Client: A glutamate on one of the target's strands meets side chains from all three CDR loops of my nanobody. The target is a DUF2283 domain-containing protein from an unclassified Deinococcus.

Target: MEIRIDEQANAAYIRLASGKVHETRTVGEFHVDYARSGKVLGIEILGLRQYLEKHGSIKIPPRLLQQANAA

Starting nanobody: QVQLVESGGGLVQAGGSLRLSCAASGSTDSIYQMGWYRQAPGKQRDFLAVIRVGDYTTYADSVKGRFTISRDNAKNTAYLQMNSLKVEDTAVYYCAATTEEDPAKYYWGQGTQVTVSS

Backbone model:
């Protein structure tokens, strides 16, 4: 798992798996990238400062982590 | 390796419309997402809209319903249609892009000024 932050874009990207992105869906406050298989590849937070003010830290739902590890 | 050039900015009356364009060049085959941001004097750069694969779009609440992002993949160009403009929309508008190789590394254009007069 790799977390990259761009302060100017006020965004974080969490890379969970390698693969080609097929689609993106909104899951709560996250923008989640999926492979064609349905595997979660990455998660973007747009509005990172506001997210951290509200939540204190980045809190990834366990279901998304499970979907990143699926074969 | 991605260069972005914005155009279409200018002076417009409140209530009016503008369409911004962002032409991408360089390693454009790897572009994963394109988006628009703006920055007013003395303020932080604000997210406005992004478009990704499958034409997935996300908008900031402040512009939802008034602004529309679109793209022409053949021209490697993103557009921002801005309707019902307000004086508060006055800012420098920046095009942004990230790549499939590193979706977290943002490339920026030099900006285009939009001024909305009452």
């Amino acid at each position: 798992m790799e977390i990259r932050i761009d302060e100017q874009a006020n965004a974080a990207y969490i890379r969970l798996a390698s693969g080609k992105v097929h689609e993106t869906r909104t899951v709560g406050e996250f923008h989640v990238d999926y492979a064609r298989s349905g595997k979660v590849l990455g998660i973007e937070i747009l509005g990172l400062r506001q997210y951290l003010e509200k939540h204190g830290s980045i809190k990834i739902p366990p279901r998304l982590l499970q979907q990143a590890n699926a074969a | 390796q991605v260069q972005l050039v914005e155009s279409g900015g200018g002076l417009v009356q409140a209530g009016g419309s503008l369409r911004l364009s962002c032409a991408a060049s360089g390693s454009t085959d790897s572009i994963y997402q394109m988006g628009w941001y703006r920055q007013a004097p003395g303020k932080q750069r604000d997210f406005l809209a992004v478009i990704r694969v499958g034409d997935y779009t996300t908008y900031a609440d402040s512009v939802k319903g008034r602004f529309t992002i679109s793209r022409d993949n053949a021209k490697n160009t993103a557009y921002l249609q801005m309707n019902s403009l307000k004086v508060e929309d006055t800012a420098v508008y920046y095009c942004a892009a990230t790549t499939e190789e590193d979706p977290a590394k943002y490339y920026w254009g030099q900006g285009t000024q939009v001024t909305v007069s009452s």

Consultant: That is target E44, contacted by nanobody Q33, R52 and Y106, numbering sequentially along each chain. None of these binders has been made or assayed, so structures and outcomes alike are predictions.

Client: The first trial edits the nanobody with R52S+D102L. What happens?

Consultant: R52 lies against target T24 and forms salt bridges with D33 and E44, while D102 pairs with target R4. The edits are predicted to be very harmful, and no reliable pose emerges. Removing both charges may be responsible, but their effects cannot be separated.

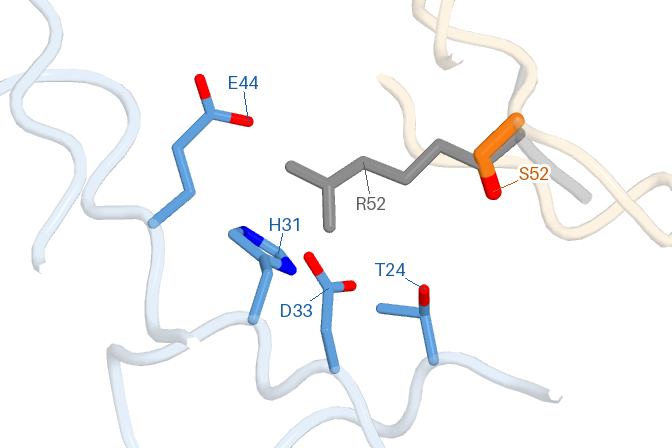
R52S overlaid on the parent pose, with the old side chain gray, the new one orange and target T24, H31, D33 and E44 blue. Each close-up shows one of several predicted models, with close polar atoms joined by dashes; only those that persist from model to model count as bonds in the text.

Client: And E100T+P103L?

Consultant: In CDR3, E100 pairs with target K20 and P103 rests on target Y13. This comes out behind in the prediction. L103 still touches Y13, but T100 has no stable partner. Either threonine's fit or the loss of proline's rigidity could matter.

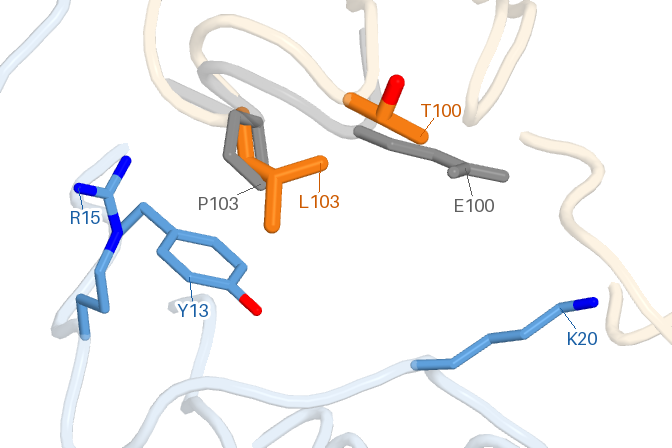
E100T+P103L beside target Y13, R15 and K20.

Client: What about E100Y alone?

Consultant: Replacing the same partner of target K20 is predicted to be harmless. Y100 makes no lasting contact, which suggests the salt bridge is dispensable.

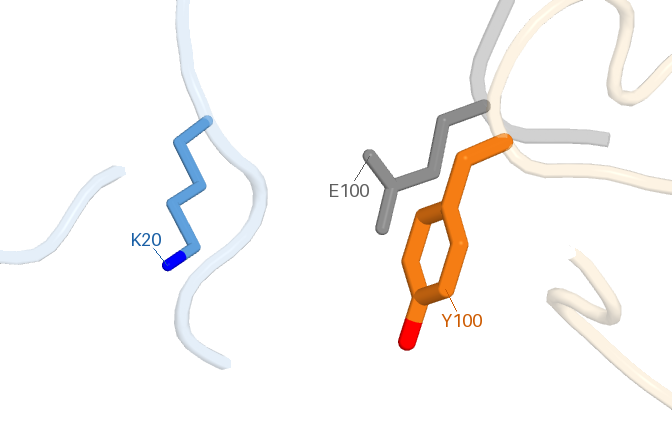
E100Y beside target K20.

Client: How does Y56W+A104P fare?

Consultant: Y56, in CDR2, lies on target T24 and R25 and hydrogen-bonds to T26 and H31. A104 touches target R4. The pair is predicted to impair binding severely, leaving the pose uncertain. Tryptophan may be too bulky, or proline may distort CDR3.

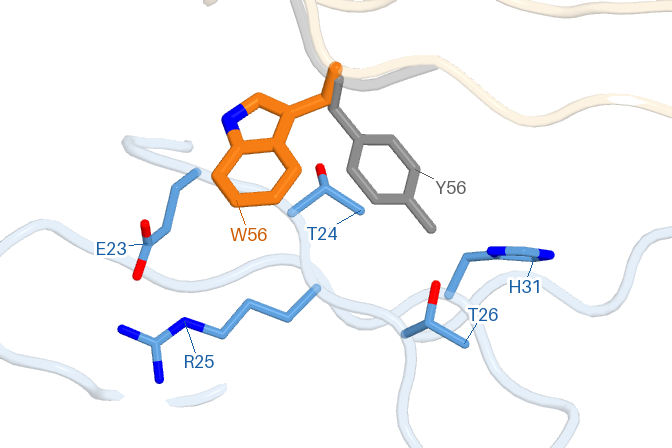
Y56W overlaid on the parent pose, near target T24, R25, T26 and H31.

Client: And V53N?

Consultant: V53, in CDR2, only grazes target V21, H22 and E23. The edit is predicted to be harmful. N53 finds no steady partner, and Y106 slips off target A11, though other contacts appear. These shifts offer no clear explanation.

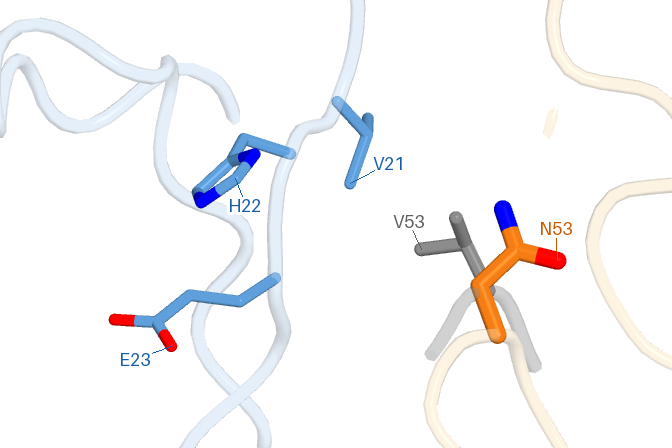
V53N near target V21, H22 and E23.

Client: What does R52K+Y56N do?

Consultant: Both original residues touch target T24, with R52 also bridging to D33 and E44. The variant comes out level in the prediction. K52 keeps the E44 bridge, N56 bonds to T24's backbone, and nanobody V50 and V53 settle against target L46 and V21. These gains may offset the lost contacts.

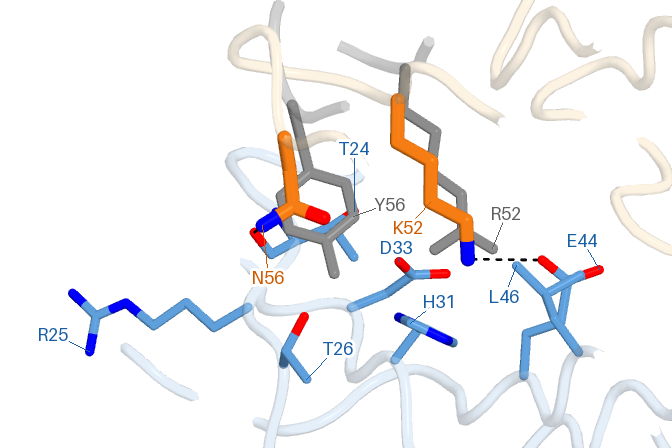
R52K+Y56N with target T24, T26, D33 and E44.

Client: And A104Y?

Consultant: A104 sits against target R4. Tyrosine here is predicted to impair binding. It reaches target Y13, E44 and D33, but nanobody Q33 loses its bond to E44, P103 leaves Y13, and R45 loses its bond to target Q8. The large ring seems to disturb existing contacts while making its own.

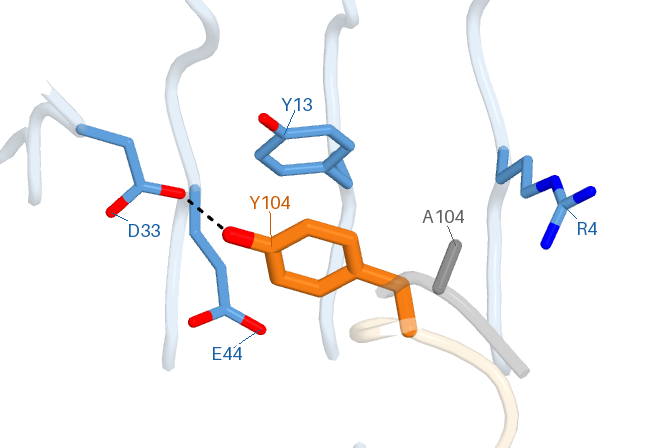
A104Y among target R4, Y13, D33 and E44.

Client: What about R52Y?

Consultant: This replaces the arginine bridging target D33 and E44, and is predicted to be harmless. Y52 hydrogen-bonds to E44 and lies against target T24 and H31, so a positive charge appears optional.

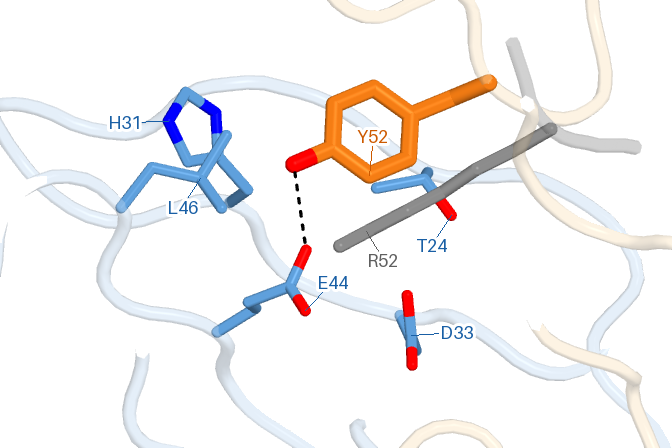
R52Y with target T24, H31, D33 and E44.

Client: And T58D+Y106I?

Consultant: T58 touches target H31 and L46. Y106 covers target D6, A9 and A11 and bonds to E44. The pair falls behind in the prediction, without a dependable pose. A charge beside leucine or the missing aromatic ring could explain it.

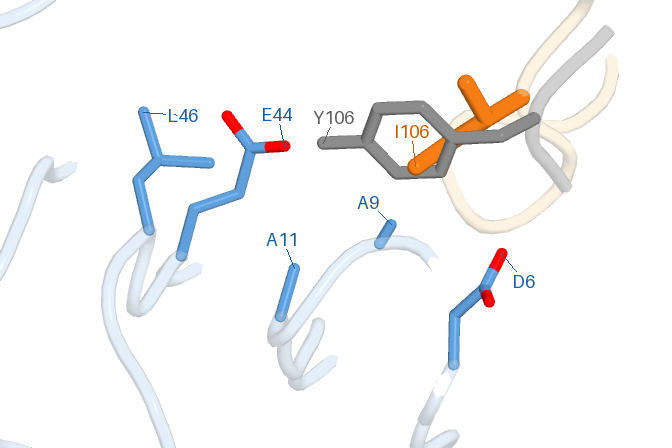
Y106I near target D6, A9, A11 and E44.

Client: How about Y32R+R52D?

Consultant: Y32, in CDR1, touches target V21 and bonds to D33, while R52 pairs with target D33 and E44. The combination is predicted to be harmful. R32 takes over both salt bridges, but D52 sits close to E44, where like charges probably repel.

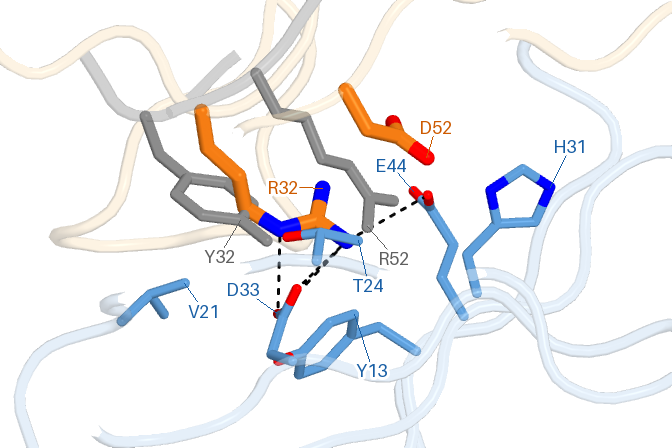
Y32R+R52D with target Y13, V21, D33 and E44.

Client: And Y32H+P103D?

Consultant: Y32 rests on target V21 and D33, and P103 on target Y13. This comes out far behind in the prediction, with no trustworthy pose. Aspartate may suit Y13's ring poorly, or histidine may fall short of D33.

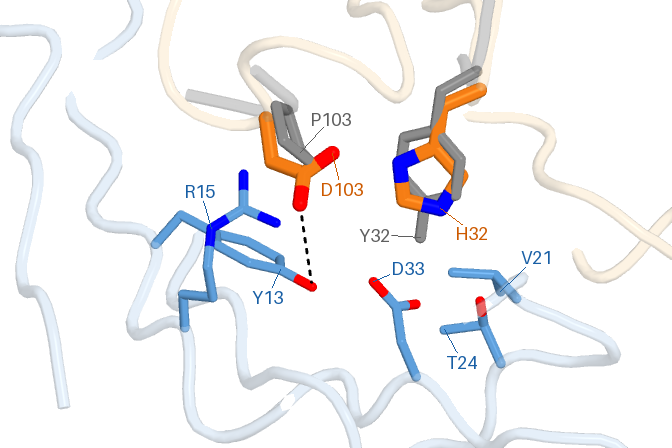
Y32H+P103D near target Y13, V21 and D33.

Client: What happens with Y56R+D102A?

Consultant: Y56 lines the target's T24–T26 stretch, and D102 pairs with target R4. The edits are predicted to impair binding. R56 bonds to T24's backbone and touches R25, while A102 merely brushes target R15. Losing the R4 bridge is one plausible cause.

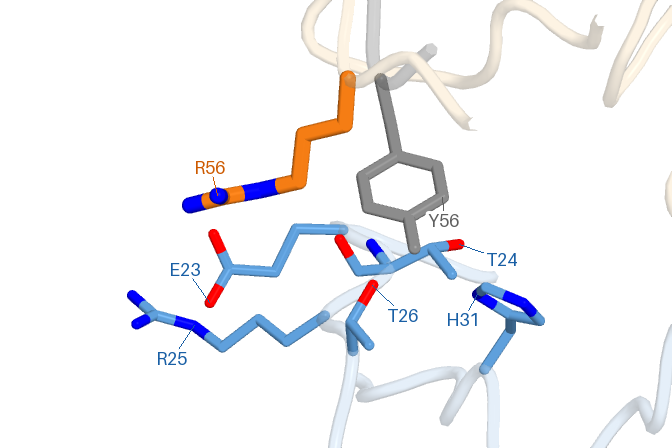
Y56R beside target T24, R25, T26 and H31.

Client: And T58I+Y106F?

Consultant: T58 meets target H31 and L46, and Y106 meets target D6, A9, A11 and E44. The pair is predicted to be harmless. Both replacements preserve the packing, though F106 cannot bond to E44, suggesting the ring matters more than its hydroxyl. The starting design remains the parent sequence.

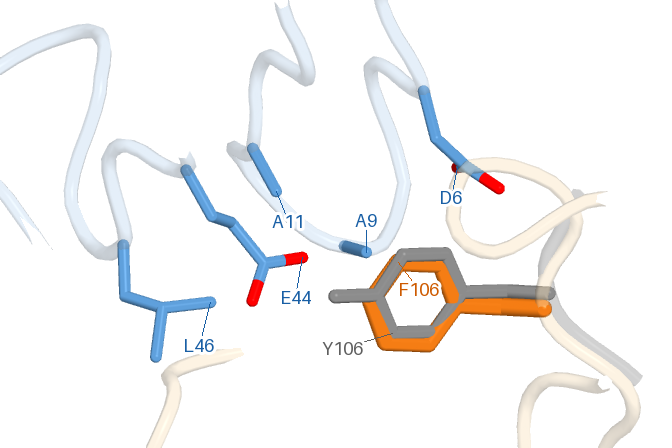
Y106F with target D6, A9, A11 and E44.

Client: What about Y56H?

Consultant: Y56 lies on target T24 and R25, bonding to T26 and H31. Histidine is predicted to improve binding, and joins the parent sequence. It keeps those contacts except H31. R52 now leans on H31 and gives up target D33, while Y106's backbone bonds to target D6. The smaller ring may let the interface settle better.

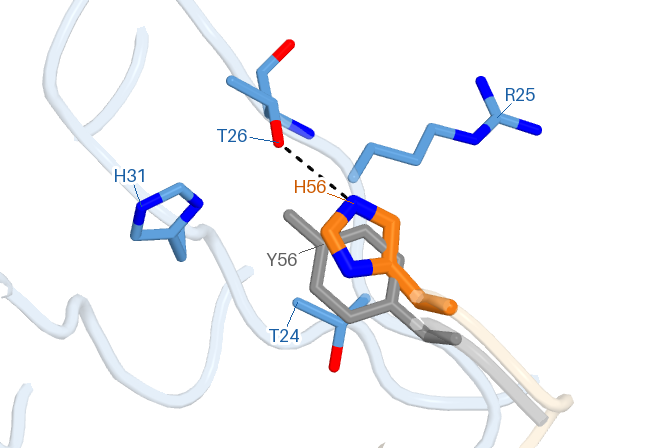
Y56H beside target T24, R25, T26 and H31.

Client: And E100T on that parent sequence?

Consultant: E100 still pairs with target K20. The edit is predicted to be harmful. T100 holds no steady contact, and hydrogen bonds from Y37 to target A9 and Y106 to target D6 disappear. Since tyrosine is tolerated without the salt bridge, threonine's branched side chain may be unsettling the loop.

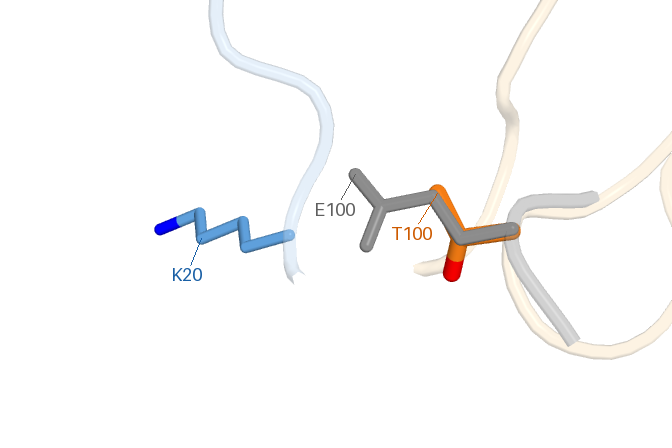
E100T beside target K20.

Client: How does R52H+Y106V do?

Consultant: Both original residues engage target E44, and Y106 also covers target D6, A9 and A11. The variant falls far behind in the prediction and has no reliable pose. The shorter side chains may leave E44 underserved and the alanines exposed.

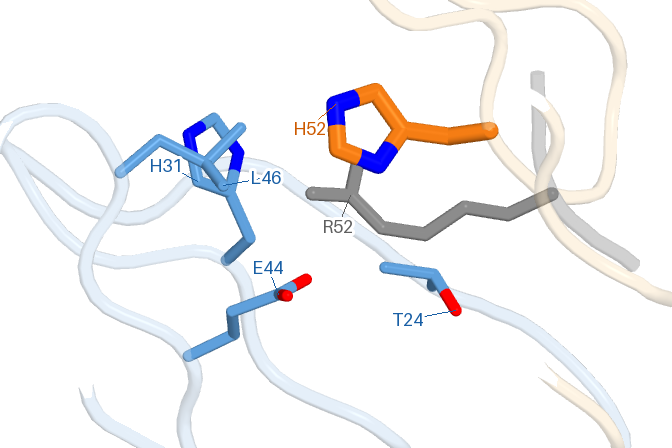
R52H near target T24, H31, E44 and L46.

Client: And D102Y+A104V?

Consultant: D102 and A104 both contact target R4. Replacing them is predicted to be very harmful. The pose is unresolved, but removing a complementary charge while adding bulk probably suits this spot badly.

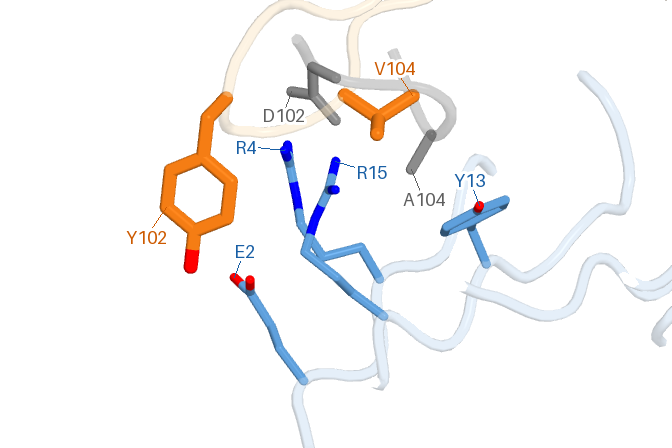
D102Y+A104V overlaid on the parent pose, near target E2, R4, Y13 and R15.

Client: What about R52N+Y106K?

Consultant: R52 touches target T24 and H31, Y106 covers target D6, A9 and A11, and both reach E44. The pair is predicted to impair binding greatly. N52 only bonds to T24, and K106 bridges to E44 without the ring's packing. That new bridge apparently cannot replace what is lost.

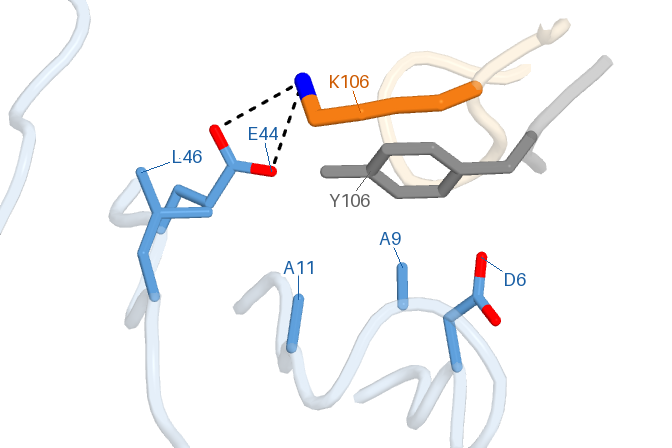
Y106K with target D6, A9, A11 and E44.

Client: And E100Q+A104G?

Consultant: E100 pairs with target K20, and A104 touches target R4. This comes out ahead in the prediction, so both edits enter the parent sequence. Q100 lies against target V21 and bonds to its backbone, while G104 only skims target R4, D6 and Y13. Glutamine can donate a hydrogen bond that glutamate cannot, and glycine may ease the loop's fit, but neither earns the credit alone.

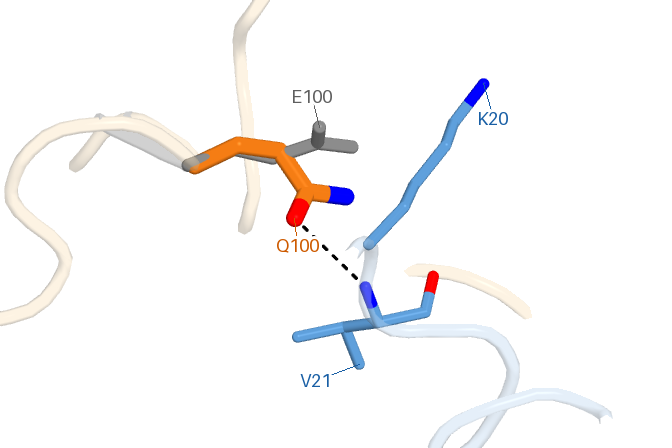
E100Q beside target K20 and V21.

Client: Which design is best overall?

Consultant: Y56H+E100Q+A104G, which comes out far ahead of the start in the prediction, with a confidently modelled interface.

Final nanobody: QVQLVESGGGLVQAGGSLRLSCAASGSTDSIYQMGWYRQAPGKQRDFLAVIRVGDHTTYADSVKGRFTISRDNAKNTAYLQMNSLKVEDTAVYYCAATTQEDPGKYYWGQGTQVTVSS

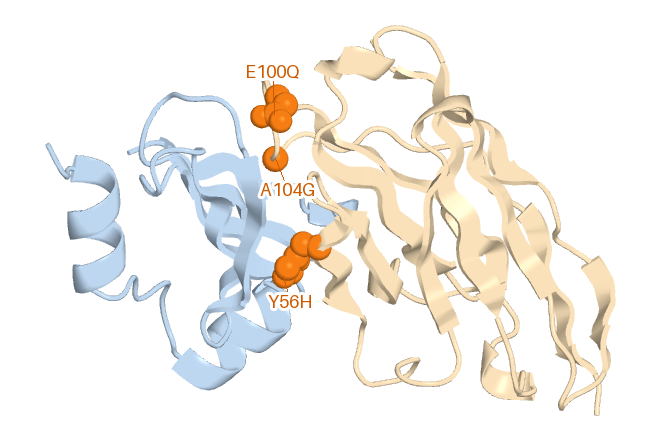
The final complex, with the target pale blue, the nanobody pale orange and side chains that differ from the start as orange spheres.

Client: So what does this target want from a binder?

Consultant: The predictions favor polar partners for target E44: Q33 and a long side chain at nanobody position 52, such as arginine or tyrosine. They favor an aromatic ring at 106 over target A9 and A11, histidine at 56 against target T24 and T26, and glutamine at 100 together with glycine at 104.

The best model also keeps Y32 on target D33, D102 on target R4 and P103 on target Y13. Framework residues Y37, R45 and W108 enclose target Q8 and A9, and F47 joins CDR2's T58 on target L46, though no trial edits the framework.

The predictions disfavor asparagine at 53, threonine at 100 and bulk at 104. Less certainly, because those edits come in pairs, they discourage short or acidic side chains at 52, losing the ring at 106 and removing the charge at 102.